Scientist: Which surface does this 80-residue minibinder cover on its target, tRNA-uridine aminocarboxypropyltransferase from Alteromonas aestuariivivens?

The target sequence: MKLREYCLRCRYPRSTCVCDHISKLTSPVKLIILQHPDEVGQAKNTARLVALCCPQVQIFVGRNSDDFAQCRQITEKTEAGLIYPSAHSLPLEEHKESLPPKRAGALIFLDASWRKSRALWMANPWLHTLPQWHFARPPQSQYRIRHTRLKHSLSTIEAVAYTLAEGYQINSGPLLGALNALQSHWKGPKSHQR

The starting binder: MTREERERRYRERRREIIEWGAEEYREFLEKAREFEKALKDDKSSIEELEEYIEELRDYIESIKLAGRLLKELERAYKRQ

Predicted starting complex, target first:
Amino acid sequence: MKLREYCLRCRYPRSTCVCDHISKLTSPVKLIILQHPDEVGQAKNTARLVALCCPQVQIFVGRNSDDFAQCRQITEKTEAGLIYPSAHSLPLEEHKESLPPKRAGALIFLDASWRKSRALWMANPWLHTLPQWHFARPPQSQYRIRHTRLKHSLSTIEAVAYTLAEGYQINSGPLLGALNALQSHWKGPKSHQR
Amino acid sequence: MTREERERRYRERRREIIEWGAEEYREFLEKAREFEKALKDDKSSIEELEEYIEELRDYIESIKLAGRLLKELERAYKRQ
Repeated sequence: MKLREYCLRCRYPRSTCVCDHISKLTSPVKLIILQHPDEVGQAKNTARLVALCCPQVQIFVGRNSDDFAQCRQITEKTEAGLIYPSAHSLPLEEHKESLPPKRAGALIFLDASWRKSRALWMANPWLHTLPQWHFARPPQSQYRIRHTRLKHSLSTIEAVAYTLAEGYQINSGPLLGALNALQSHWKGPKSHQR
Repeated sequence: MTREERERRYRERRREIIEWGAEEYREFLEKAREFEKALKDDKSSIEELEEYIEELRDYIESIKLAGRLLKELERAYKRQ
């Protein structure tokens, strides 16, 4: 009956609860996350942190166009774009004015490993028709508890934070603060505290 | 859409899927060689070896997806 092992709000274990470090952020555009099913239930996944800071974010779990039918309908009614490094994507830092309009637009992020993000891209050709941006000069990732061999890879929450800060001049500190809180529970020399 | 434009979209998509599948296969081969070296290294942990296996499985899943996408693309193109 009780979920004593897990926090009911943040859904992290009570021992790694991040609720005390969550501050709310209002995004100037609709935030949409397409989450690969392999990310569901991953304790180190950062899309959950985005939802904690930005409750209005919409997260859709799936692999293909049919799974994302609801998101596709949104993109038909809204000026939507995608943050993804494609052959035709524009560098965000140099094309900020082309981003979806405040209060009326939407931005889609892929929440998956690099390989799974490419799988989402390939399986969802409807994404190819959206305007796309990549990061030409991203900050160095602060998220070190998840192993990756891809250089310059940002976590999902870092990608959202950078886009809001660089593209929309929004203080994204709440997102980075939540990330830091999550990492503080997973990092540290606990082997020296035995 | 014209017949010529429809055929052009089909060929472009087909090429993209094939190129992606081929890239995943080449990366799979490189990772497999790394795994072989790790298997021979006395200092490799069980956890490290399991990480290699998981990564190789993910490459195989991508290659299989590329094949499935090609079959779906061909069926859709020939039905129209």

Colleague: Two binder helices lie across a mostly helical patch of the target, with basic R115, K116 and R118 beside nonpolar A119, M122, A123 and P125. Every structure and outcome here is computed, with no lab measurement behind it.

Scientist: How would R13F+I17F+W20E, in the binder's first helix, change the interaction?

Colleague: It is predicted to weaken it greatly. R13 hydrogen-bonds to the backbone of target M122, I17 rests against that methionine, and W20 covers target R118, A119 and M122. The variant has no reliable placement, perhaps because it trades ring packing for a charge and removes the hydrogen bond.

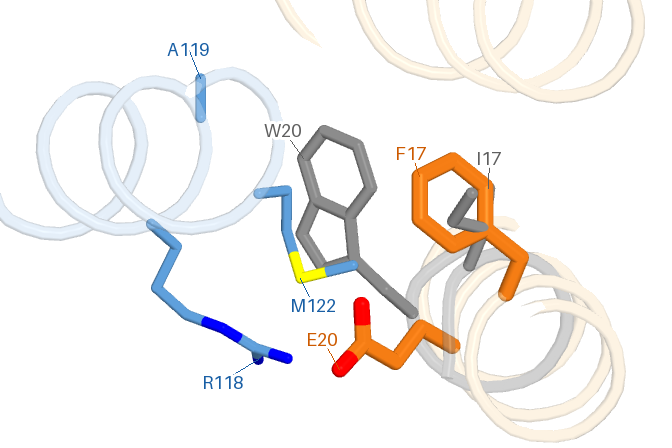
W20E and I17F overlaid on the earlier pose by target R118, A119 and M122, with old side chains gray, new ones orange and target residues blue. Throughout, dashed lines are the polar contacts of just the one model drawn; the discussion ignores those that don't recur across predictions.

Scientist: What does E61Q+L65F+L69Q, in the second helix, do to affinity?

Colleague: It lowers predicted affinity sharply, leaving the pose uncertain. E61 only grazes target K116, but L65 sits on target A119, and L69 on M122 and A123. Polar glutamine is probably a poor match for that greasy surface.

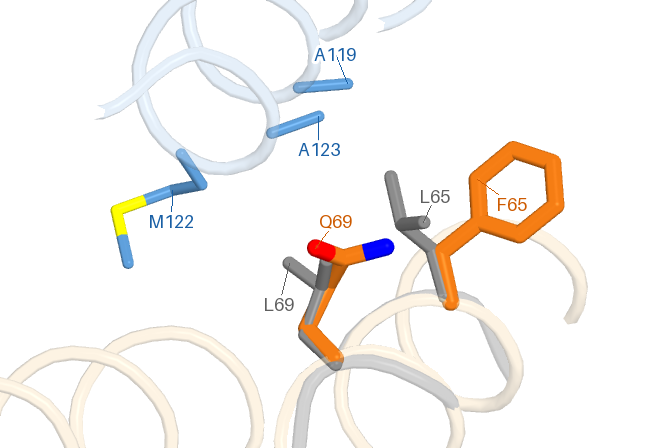
L69Q and L65F overlaid on the earlier pose by target A119, M122 and A123.

Scientist: Is E23Q+Y52Q+L69K likely to strengthen binding?

Colleague: No, predicted binding is far weaker, with no dependable pose. Y52 has no lasting contact, but E23Q removes the charge paired with target R118, and L69K brings a charge to the nonpolar patch. Either could hurt.

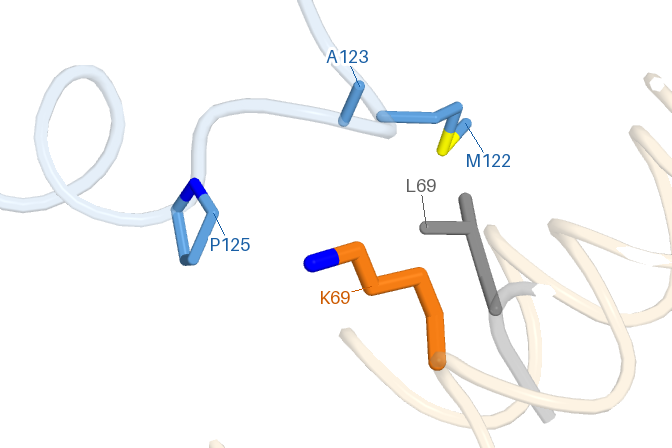
L69K beside target M122, A123 and P125.

Scientist: Suppose E23L+E24P+E51T were present. Would this be a poorer binder?

Colleague: Yes, much poorer in the prediction, which settles on no pose. E51 lies off the interface, whereas E23 and E24 form salt bridges with target R118 and R115. Both acids go, and proline may also distort the first helix.

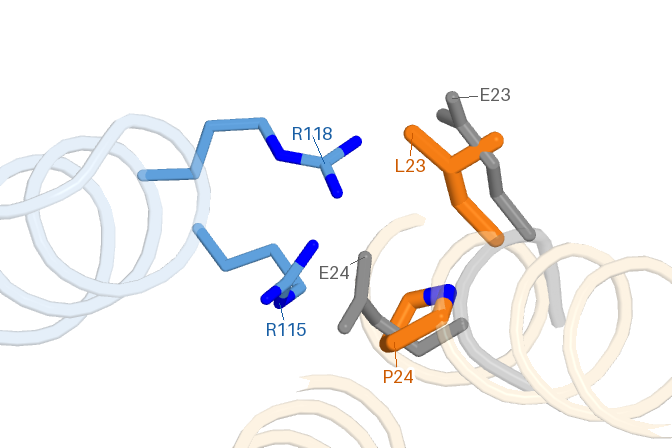
E23L and E24P beside target R115 and R118.

Scientist: How would E16D+E55A+D58Y change the interaction?

Colleague: It would be expected to weaken it greatly. Y58 still leans on target K116 but cannot keep the aspartate's salt bridge. A55 loses a faint contact with target R149, and D16 stays marginal. The mutations' separate shares are unclear.

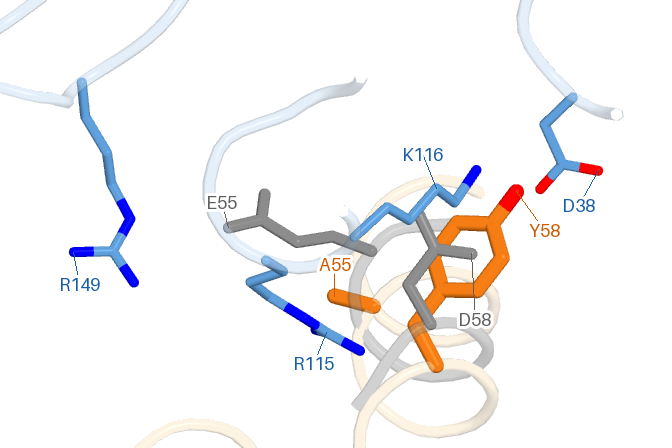
D58Y and E55A near target D38, R115, K116 and R149.

Scientist: What does R13V+K31E+Y52E do to affinity?

Colleague: It lowers it, by prediction. K31E removes a positive charge near target R149, and position 52 stays out of contact. V13 gives up the M122 hydrogen bond and the packing on target P125, while binder Y59 and L65 lose contacts too. New polar contacts elsewhere apparently don't compensate.

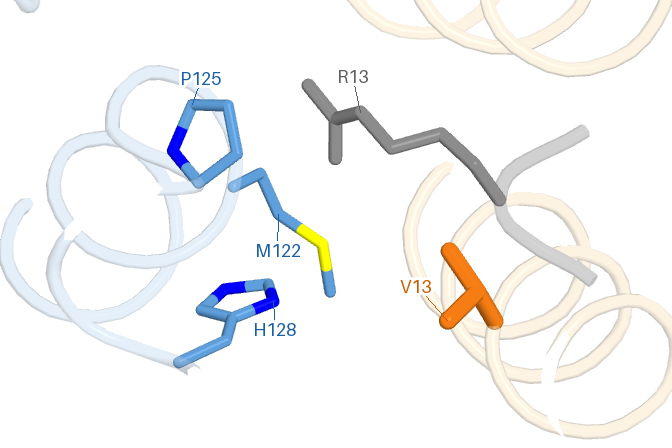
R13V near target M122, P125 and H128.

Scientist: Is E16W+K31D+E55V likely to strengthen binding?

Colleague: No, it is predicted to weaken it drastically, with no trustworthy pose. E16 just brushes target M122 and H128, while K31 and E55 lie near target R149. Such peripheral contacts don't explain the result.

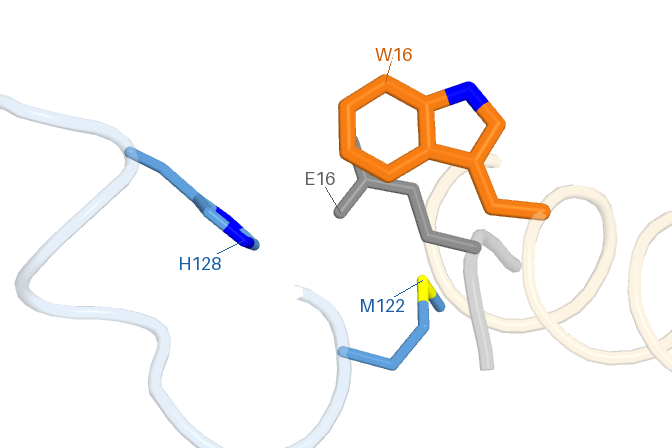
E16W near target M122 and H128.

Scientist: With I17V+E23D+E24N, would this be a poorer binder?

Colleague: Yes, far poorer as modelled. V17 still meets target M122, but D23 and N24 lose the salt bridges to target R118 and R115. Leaving both arginines without those partners is the likelier cost. The starting design remains the current lead.

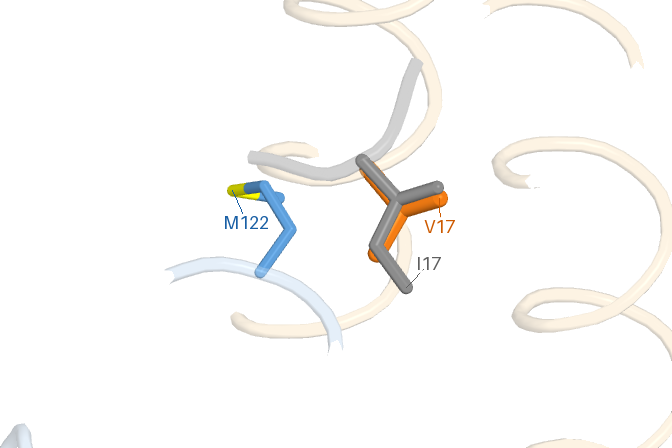
I17V beside target M122.

Scientist: How would E23D+D58S+Y59I change the interaction?

Colleague: It is predicted to strengthen it, and this becomes the current lead. Here D23 does pair with target R118. S58 gives up the K116 salt bridge but also removes an acid near target D38. I59 keeps the tyrosine's packing on target R115 without its hydrogen bond, and binder E55 now pairs with that arginine. No single mutation can take the credit.

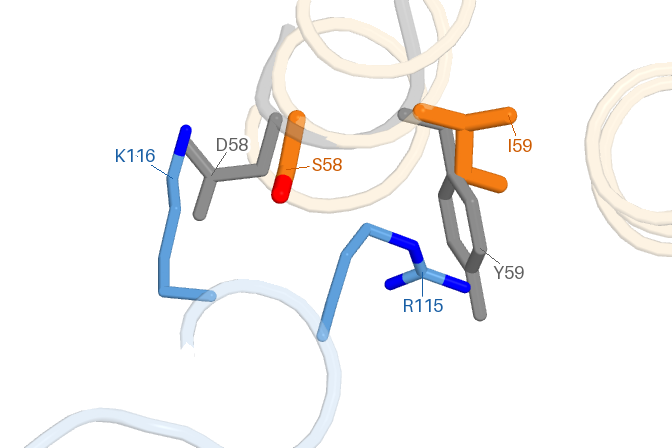
D58S and Y59I beside target R115 and K116.

Scientist: What does R13V+E47L+L65M do to that lead's affinity?

Colleague: Predicted affinity drops steeply. M65 reaches target A123 as well as A119, and position 47 stays clear of the target. V13 again loses the arginine's hold on target M122 and P125, which suggests that this long hydrogen-bond donor matters.

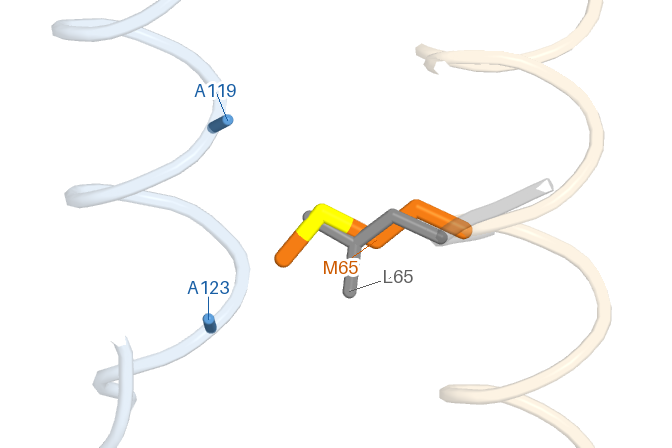
L65M beside target A119 and A123.

Scientist: Is I17G+E55S+E61P likely to strengthen binding?

Colleague: No, the prediction is much weaker. S55 loses the salt bridge to target R115. I17 and E61 make only light contacts in this lead, but glycine and proline tend to destabilize helices. That may be why binder R13, I59 and L65 also lose contacts.

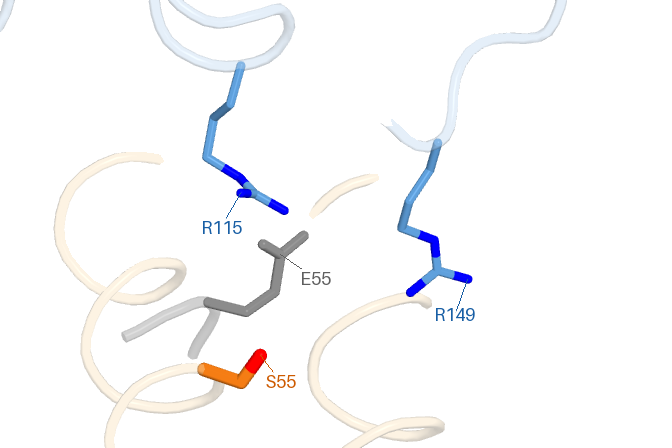
E55S near target R115 and R149.

Scientist: Suppose W20Y+E27K+E55H were present. Would binding suffer?

Colleague: Yes, predicted binding is weaker. Y20 keeps target R118 and M122 but leaves A119. K27 puts a positive charge near R118, and H55 trades the R115 salt bridge for a hydrogen bond and packing on target R149. Losing acidity opposite a basic surface plausibly hurts.

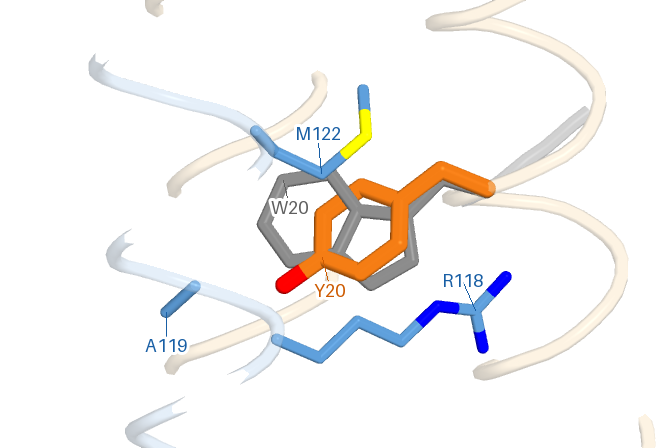
W20Y beside target R118, A119 and M122.

Scientist: How would E27S+E55Q+L69D change the interaction?

Colleague: It would weaken it severely in the prediction, leaving no credible pose. E27 only skims target R115, but E55Q removes a charge paired with it. L69D puts an acid where leucine covers target M122 and A123, probably another polarity mismatch.

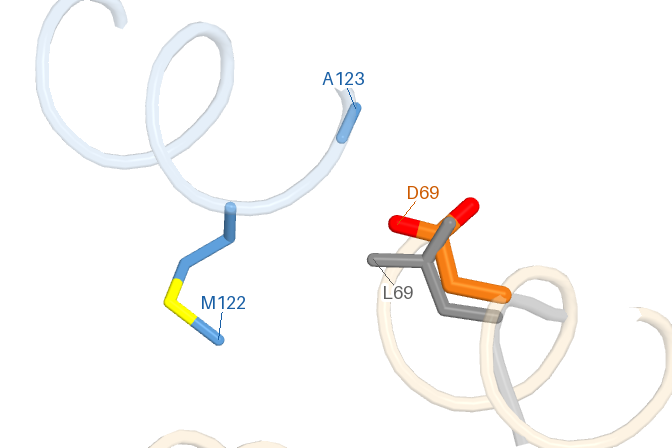
L69D overlaid on the earlier pose by target M122 and A123.

Scientist: What does W20E+E47S+E55W do to affinity?

Colleague: It lowers modelled affinity greatly, and the binder sits differently. E20 lies against target L150, W55 leaves R115 for target R118, and position 47 remains out of contact. The old ring and salt bridge may both help fix the original placement.

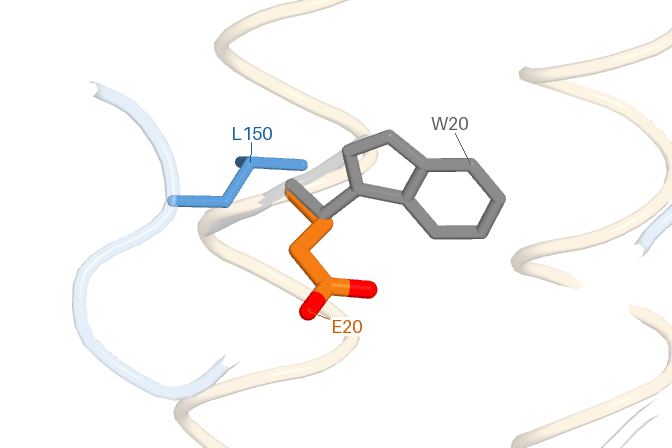
W20E by target L150, with the old binder overlaid on the new pose.

Scientist: Is E51L+I59N+L69M likely to strengthen binding?

Colleague: No, it is expected to be far weaker. N59 and M69 keep their predecessors' target partners, and L51 loses only glancing contacts with target H147 and H192. Binder R13 slips off target P125 and L65 off A119, but the contacts don't show why.

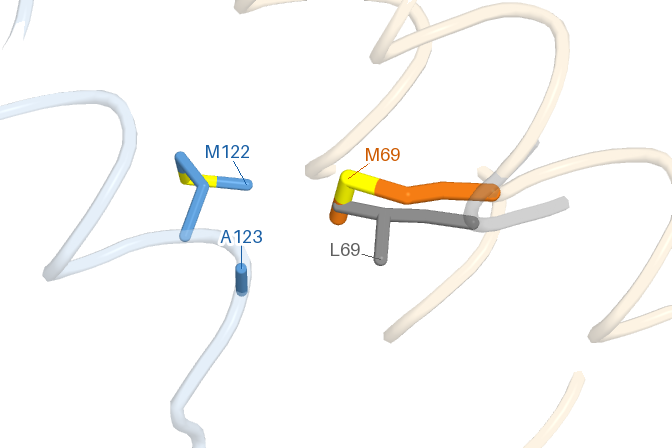
L69M beside target M122 and A123.

Scientist: With E24I+E27K+E47R, would this be a poorer binder?

Colleague: Yes, a far poorer one by prediction, with no settled pose. E47 is off the interface, but E24I removes a salt bridge to target R115, and E27K adds positive charge nearby. Repulsion from the target's arginines is a reasonable inference.

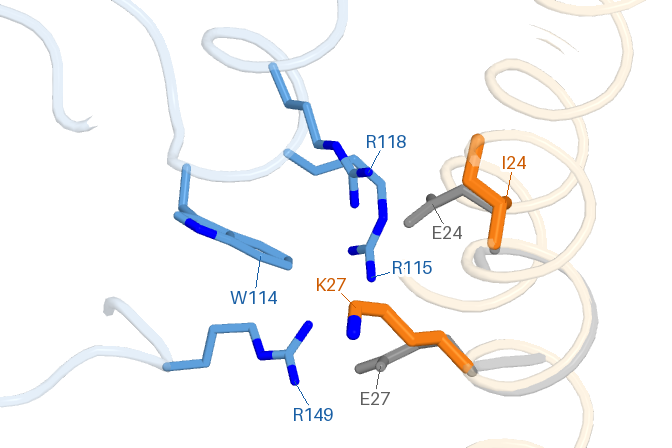
E27K and E24I overlaid on the earlier pose by target W114, R115, R118 and R149.

Scientist: How would W20Y+E51D+S58D change the interaction?

Colleague: It is predicted to strengthen it, making this the current lead. Y20 lies on target R118 and M122, D58 regains its K116 salt bridge despite nearby target D38, and binder L65 extends to A123. D51 makes no lasting contact. Tyrosine's earlier setback may therefore reflect its companion mutations, though neither round isolates it.

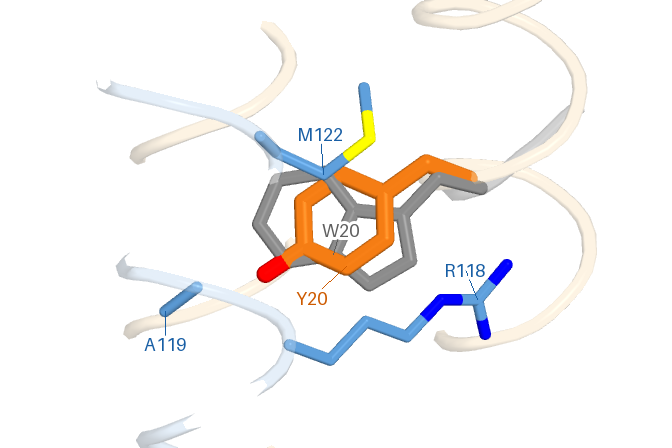
W20Y beside target R118, A119 and M122.

Scientist: Which design comes out best overall?

Colleague: That one, with a confidently modelled interface and predicted binding far better than the start. It carries W20Y+E23D+E51D+Y59I, with position 58 back to aspartate.

Its sequence: MTREERERRYRERRREIIEYGADEYREFLEKAREFEKALKDDKSSIEELEDYIEELRDIIESIKLAGRLLKELERAYKRQ

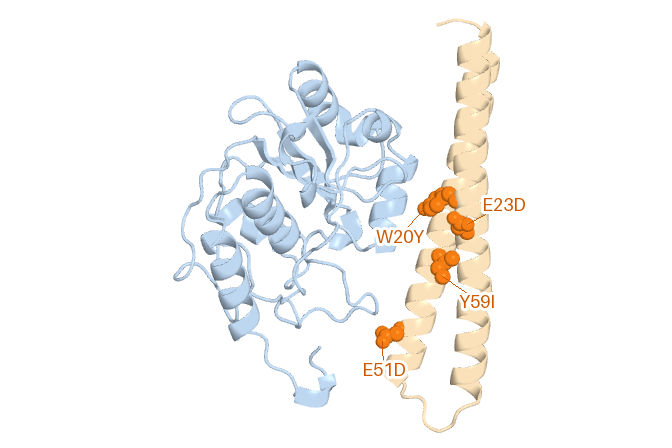
The final complex, target pale blue and binder pale orange, with side chains that differ from the start as orange spheres.

Scientist: So what does this target want from a binder?

Colleague: The predictions favor acids facing its basic residues: binder D23 for target R118, E24 and E55 for R115, and D58 and E61 for K116, although serine is tolerated at 58. They favor an aromatic ring at binder position 20 over target R118 and M122, isoleucine at 59 against R115, and leucines at 65 and 69 on the A119, M122 and A123 patch. Binder R13 holds the edge through target P125 and the M122 backbone.

Since the mutations come in groups, each preference is an inference. The predictions argue against polar or charged side chains at 69, an acid at 20, valine at 13, positive charge near the target's arginines, and glycine or proline within the binder's helices.